Client: My target is a tetratricopeptide repeat protein from an unclassified Campylobacter: MKKICFLFVFFGIFAFANEYQKILKELDIKCNNNEAIACHQLGNLYFYSRGENENPQKAKEYYKKTQNINQKLCENGDYMACYNLAMILIDEKIEPNFQKAKEYIDKTCEFKDGLGVCYCGLGVLYGGGKGVEKNMSLANSYFEKSCDLNFFVACKYLGDYYRDKEQNLEIAKKYYKKSCDLGFESLCE

The starting binder is a 63-residue minibinder: DRREKLFKINLEFTKILLSSKDPQKIAEKYLELIDEEGLDDDEDTFELLYQILQVLFEAERKK

Computed backbone of the complex, before any changes:
Amino acid sequence: MKKICFLFVFFGIFAFANEYQKILKELDIKCNNNEAIACHQLGNLYFYSRGENENPQKAKEYYKKTQNINQKLCENGDYMACYNLAMILIDEKIEPNFQKAKEYIDKTCEFKDGLGVCYCGLGVLYGGGKGVEKNMSLANSYFEKSCDLNFFVACKYLGDYYRDKEQNLEIAKKYYKKSCDLGFESLCE
Amino acid sequence: DRREKLFKINLEFTKILLSSKDPQKIAEKYLELIDEEGLDDDEDTFELLYQILQVLFEAERKK
């Protein structure tokens, strides 16, 4: 009985370690194929891990890869990559550059189809106080403008804000319904 | 602990990302995961929203 118990615990530990290494390998293949989100996830897994799996230096290397991929796309006119690059540049666990983040968000605003994304980025800057004085009232005004331009992520955020911070389910439901109508089907009630 | 919560969220998101090819479904499952874990820090919420945007923008780019 005790030998069987130790064997199950030992097998469980090896199975988890093997599965985790498979995940890291699969992400590495995708990252080397220029999938920026795979690079970012490798960065996060190495950064947030504990013990022997923690590797802040590898996290930094993978964060640089995701930054470089988005920078090249942004320079080639992909305004969504400009926004992604700005979000990387405000992340304090990466090497932040708030002035450049603002510049890349402003570049997103140069594209008429990008105004919803631009306002959402400004909301994040003021909500987090990233290179500007933190101002949640102004941040929510930018998120409102973004949601009014049919950027459903901003609508989802405002729903969560009124649900959790203002405890006003009536207003929250209005924003969740708009996010649902814009394509977020799990929020359809 | 906050760090362990963020590791768990990122690991589960990675599993969702690797197991599904429907970017909308990936985004929906990830938002459900964030709601289940309950984050107190607005900065953590904004970081996780960035990951959802990456998934959706990658899908839009491939169209």

How does it sit?

Consultant: The structures here are computed, so every effect on binding is a prediction too. Binder helix 1 lies along the target's Tyr20, Gln41 and Tyr48, helix 2 reaches target Phe184, and helix 3 runs across target Met80, Tyr83, Met87 and Val153. Each variant is compared with the reference, the best design so far.

Client: Take Q24N. The binder's Gln24, in helix 2, hydrogen-bonds to the backbone of target Gly183.

Consultant: The modelled interaction gets stronger, making this the reference. Asn24 has no stable partner, while binder Leu49 gains target Val153. The contacts offer no clear explanation.

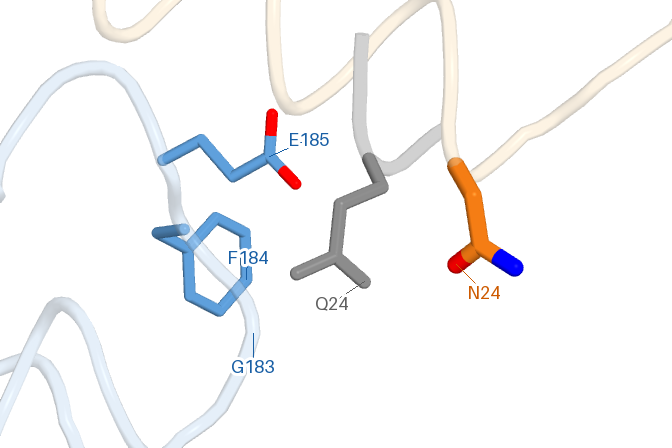
Q24N near target Gly183 and Phe184, with the old side chain gray, the new one orange and target residues blue. Throughout, dashed lines are the polar contacts of just the one model drawn; the text follows the consensus of the predictions, so the two can differ.

Client: What about L11F? Leu11, in helix 1, rests against target Tyr20.

Consultant: That is predicted to be harmful. Phe11 touches more, adding target Phe16, Glu19, Ile23 and Leu45, but the ring may crowd this patch.

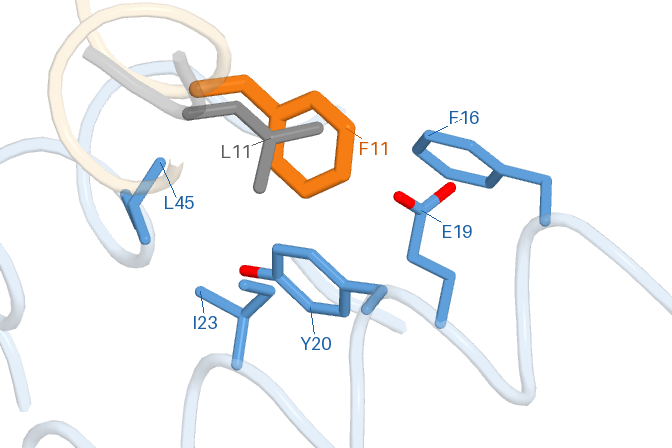
L11F beside target Phe16, Tyr20 and Ile23.

Client: And T14V, D35Y and E58L together? Thr14 hydrogen-bonds to target Gln41, Asp35 pairs with target Lys156, and Glu58 bonds to the backbone of target Ala36 and Ile37.

Consultant: The predicted effect is strongly negative. Val14 and Leu58 cannot make those hydrogen bonds, and Tyr35 trades the salt bridge for hydrogen bonds to target Lys156 and Asp160. Lost polar anchors are a plausible cause, though no single change can be blamed.

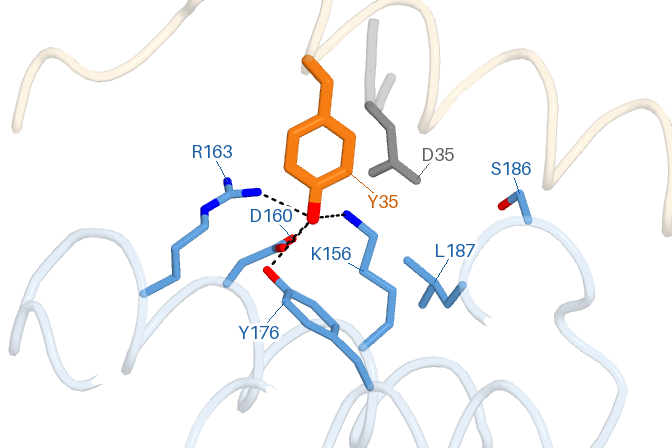
D35Y near target Lys156 and Asp160.

Client: How does Q51E fare? Gln51, in helix 3, lies against target His40.

Consultant: It is inferior by the score. Glu51 keeps His40 and adds a hydrogen bond to target Asn44, which perhaps fails to repay the cost of burying a charge.

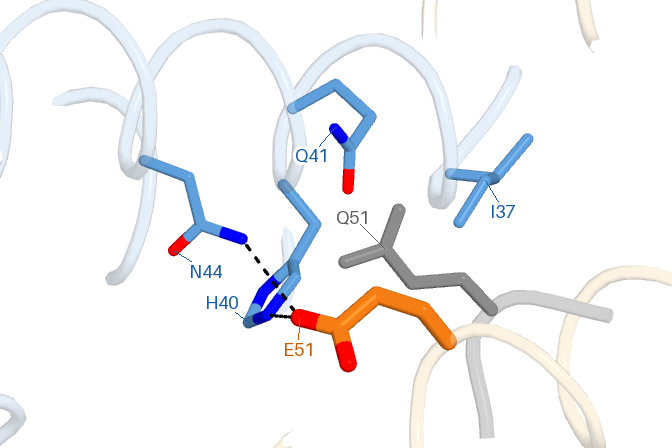
Q51E beside target His40 and Asn44.

Client: Consider E28Q, Y50F and L53E. On the target, Glu28 touches Phe184, Tyr50 meets His40, Asn84 and Met87, and Leu53 meets Tyr83, Phe151 and Val153.

Consultant: These are expected to enhance affinity, and all three enter the reference. Gln28 touches target Ser186, Phe50 nestles against target Asn84, Met87 and Ile88, and Glu53 hydrogen-bonds to target Tyr83 and Tyr157. Tyrosine hydroxyls suit a carboxylate, and the neighboring patch suits a nonpolar ring, but the credit belongs to the set.

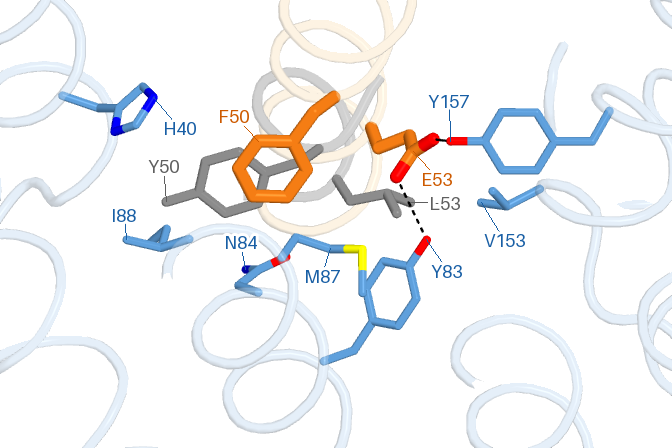
Y50F and L53E among target Tyr83, Met87, Ile88 and Tyr157.

Client: What of R3K, N24D and L31K? Arg3 bonds to the target's Phe47 backbone and pairs with its Glu54. Asn24 touches target Glu185, and Leu31 target Phe184.

Consultant: The modelled interaction gets weaker. Lys3 keeps the salt bridge and Lys31 keeps Phe184, but Asp24 has no lasting contact, and binder Glu53 loses its bond to target Tyr157. An acid near Glu185 or a charge against Phe184 could be unfavorable.

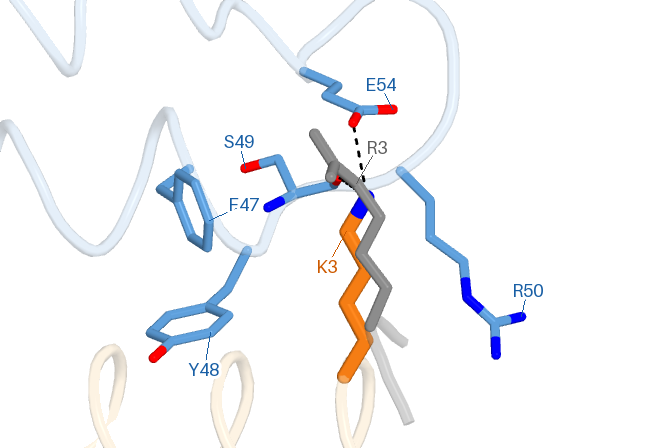
R3K near target Phe47, Ser49 and Glu54.

Client: Suppose we combine L6E, E47A and F57Y. Leu6 leans on target Tyr48, Glu47 bonds to target Tyr48 and Lys93, and Phe57 sits against target Met80, Tyr83 and Phe151.

Consultant: Expect sharply reduced affinity. Glu6 still touches Tyr48, Ala47 loses both partners, and Tyr57 retains only Met80. The lost salt bridge and poorer aromatic packing may both contribute.

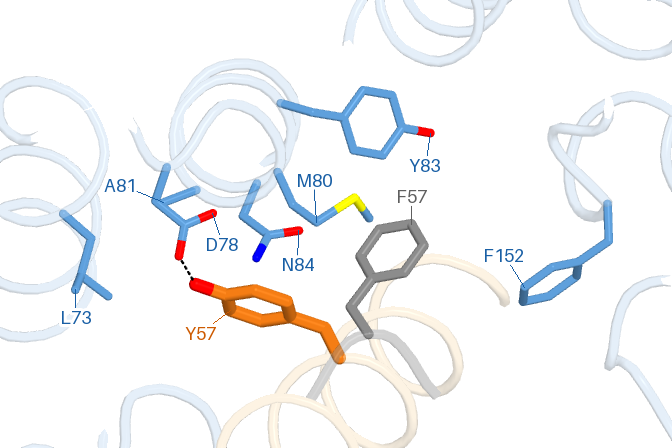
F57Y near target Met80 and Tyr83.

Client: And L6I, K15R and L49M? Leu6 touches target Tyr48, Lys15 meets target Glu19 and Ile23, and Leu49 grazes target Lys156, Tyr157 and Asp160.

Consultant: The predicted effect is negative. Ile6 keeps Tyr48, Arg15 keeps the Glu19 salt bridge but loses Ile23, and Met49 presses on target Lys156, Tyr157 and Phe184. Why that does worse is unclear from the contacts.

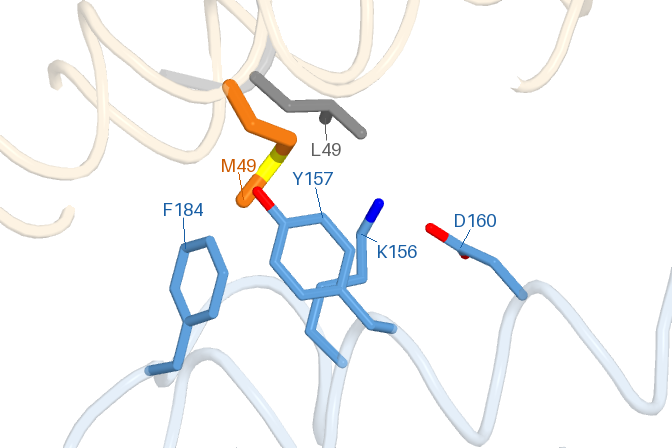
L49M beside target Lys156, Tyr157 and Phe184.

Client: What happens with E43D and E53R? Glu43 pairs with target Lys130, and Glu53 hydrogen-bonds to target Tyr83 and Tyr157.

Consultant: This variant is far inferior by the score, and the binder shifts position. Asp43 preserves its salt bridge, whereas Arg53 lies against target Tyr83 and Phe151 without either hydrogen bond. That makes the bulky, positive arginine the likelier cause, though it is not tested alone.

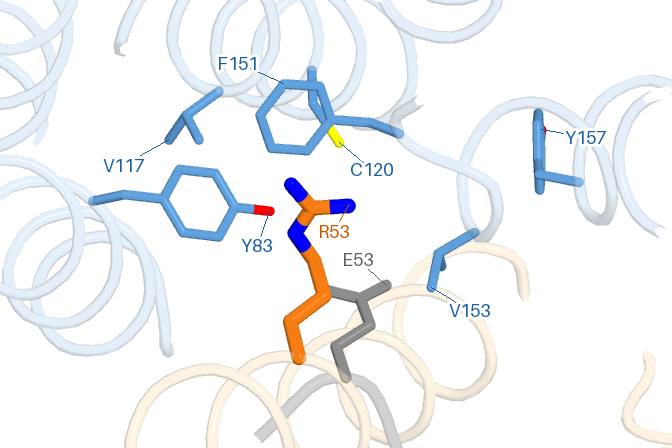
E53R among target Tyr83, Phe151 and Tyr157.

Client: How about N24L and F46R? Asn24 touches target Glu185, while Phe46 covers target Met87, Ile90, Val124 and Tyr157.

Consultant: The pair is predicted to be helpful and joins the reference. Leu24 only brushes target Phe184, and Arg46 keeps just Ile90. However, binder Leu31 gains target Lys156 and Leu187, and binder Asp35 pairs with Lys156, so the benefit may come from helix 2 seating better.

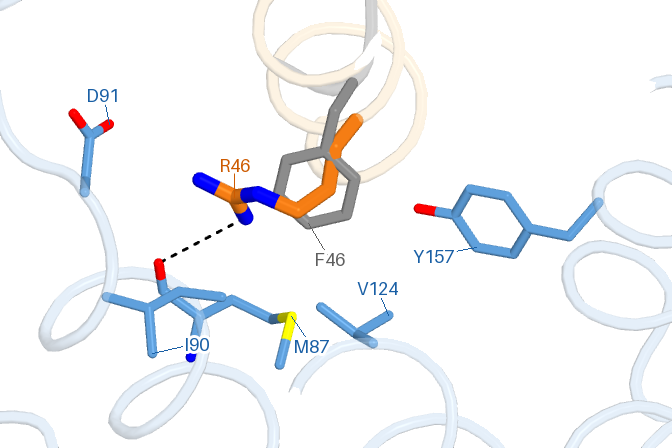
F46R near target Ile90, Asp91 and Val124.

Client: And L24I with Q28K? Leu24 skims target Phe184, while Gln28 touches that ring and bonds to the target's Gly183 backbone.

Consultant: The modelled interaction is essentially unchanged, so the reference stays. Ile24 has no steady partner. Lys28 keeps both contacts and adds a salt bridge to target Glu185, perhaps too exposed to matter.

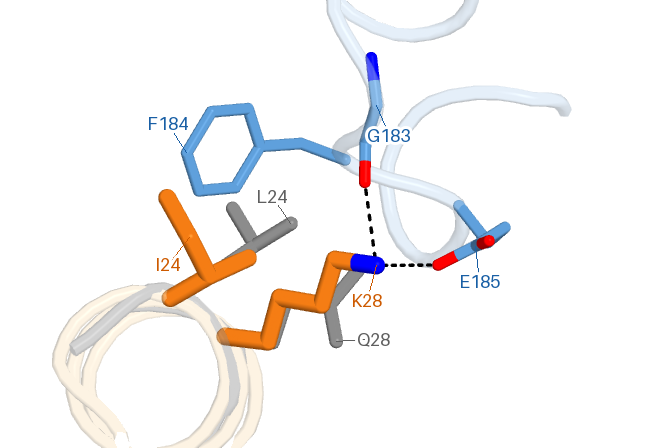
Q28K and L24I near target Gly183, Phe184 and Glu185.

Client: Take R3Y and K15V. Arg3 engages target Phe47, Tyr48 and Glu54, close to target Arg50. Lys15 touches target Ile23.

Consultant: They are predicted to be harmless, but bring no gain and are not kept. Tyr3 lies against Phe47, Tyr48 and Arg50, and Val15 hardly reaches Ile23. Ring packing and relief from charge repulsion may offset the lost polar bonds.

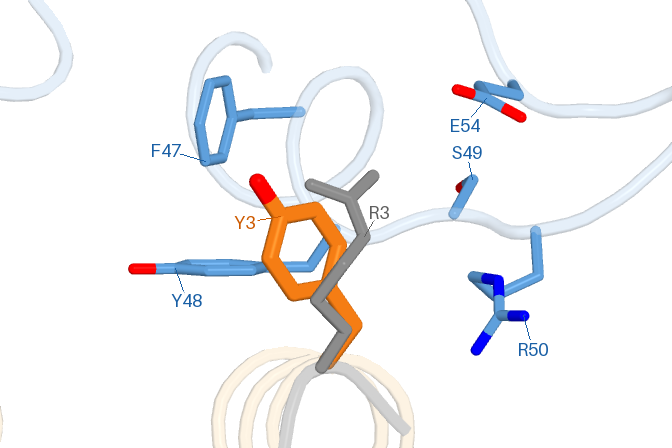
R3Y beside target Phe47, Tyr48 and Arg50.

Client: What about E4R and L24F? Glu4 makes only glancing contact with target Arg50, as Leu24 does with target Phe184.

Consultant: The predicted effect is neutral, leaving the reference in place. Arg4 brings a like charge near Arg50, and Phe24 settles on target Gly183 and Phe184. The effects may cancel, or both may be too peripheral to count.

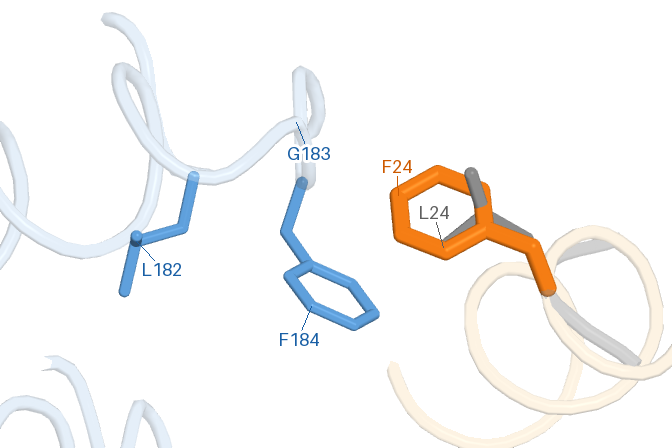
L24F beside target Gly183 and Phe184.

Client: Consider R3N, F7V and Q54N. Arg3 pairs with target Glu54, Phe7 fits against target Tyr20, Leu45, Tyr48 and Ser49, and Gln54 touches target Ile37.

Consultant: The modelled interaction gets much weaker. Asn3 bonds to the Tyr48 backbone but loses the salt bridge, Val7 loses Tyr20 and Leu45, and Asn54 switches to target Asn84. Since the Tyr3 variant manages without that bridge, I suspect the space left by Phe7, although the changes are not separated.

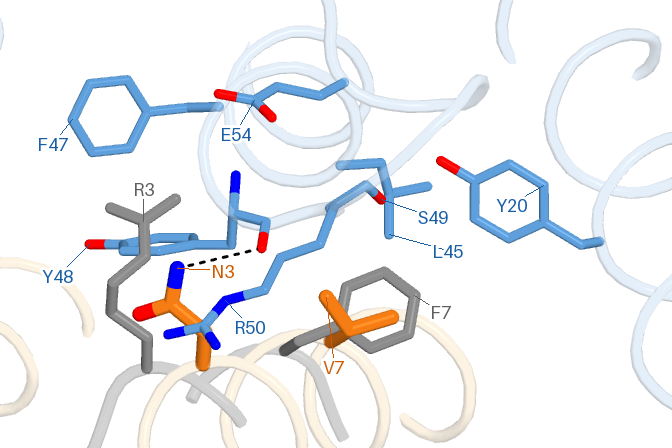
R3N and F7V near target Tyr20, Leu45 and Tyr48.

Client: And Q54Y with L56N? Gln54 rests on target Ile37, and Leu56 on target Phe152 and Phe184.

Consultant: They are predicted to be very harmful. Tyr54 moves to target Met80 and Asn84, and Asn56 scarcely touches Phe152. A small polar side chain probably covers those rings poorly, though leaving Ile37 may also matter.

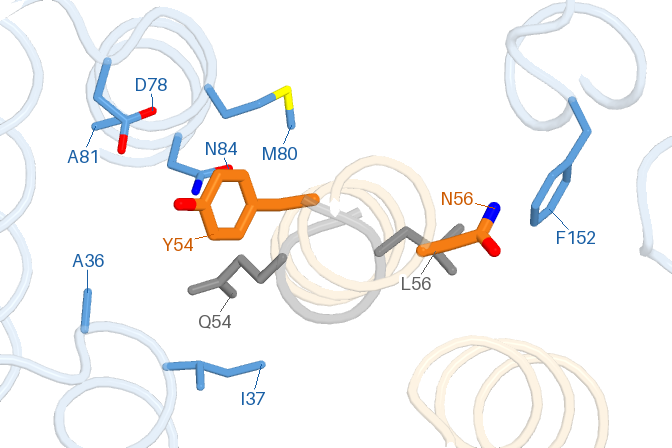
Q54Y and L56N near target Ile37, Met80, Asn84 and Phe152.

Client: What does L18V do? Leu18, in helix 1, lies against target Glu26 and Lys30.

Consultant: Little change in affinity is expected, and the reference stands. Val18 reaches them only lightly, suggesting this packing contributes little.

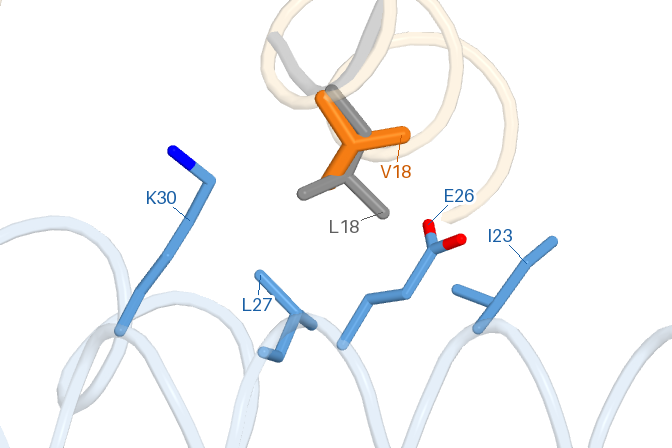
L18V near target Glu26, Leu27 and Lys30.

Client: Which design is best overall?

Consultant: The one carrying Q24L, E28Q, F46R, Y50F and L53E. It is far superior to the start by the score, with a confidently modelled interface: DRREKLFKINLEFTKILLSSKDPLKIAQKYLELIDEEGLDDDEDTRELLFQIEQVLFEAERKK

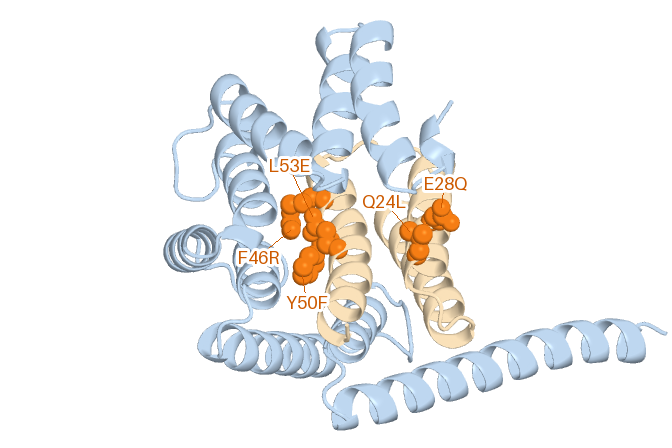
The final complex, with the target pale blue, the binder pale orange and side chains that differ from the start as orange spheres.

Client: So what does this target want from a binder?

Consultant: The predictions favor nonpolar packing with well-placed polar partners, though most evidence comes from grouped changes. On helix 1, they favor Phe7 against target Tyr20 and Leu45, Leu11 beside it, and Thr14 bonding to target Gln41. On helix 2, they favor Leu31 on target Phe184 and Asp35 pairing with target Lys156.

Helix 3 does best with Phe50 on target Met87 and Ile88, Leu56 on target Phe152 and Phe184, and Phe57 on target Met80, Tyr83 and Phe151. Its favored polar residues are Glu47 by target Lys93, Glu53 by target Tyr83, and neutral Gln51 and Gln54. Arg46 accompanies a gain, while binder positions 3, 15, 18, 24 and 28 tolerate some variety.

The predictions argue against a ring at binder position 11 or an acid at 51 and, less certainly, against arginine at 53, shrinking Phe7, or making positions 56 and 57 more polar.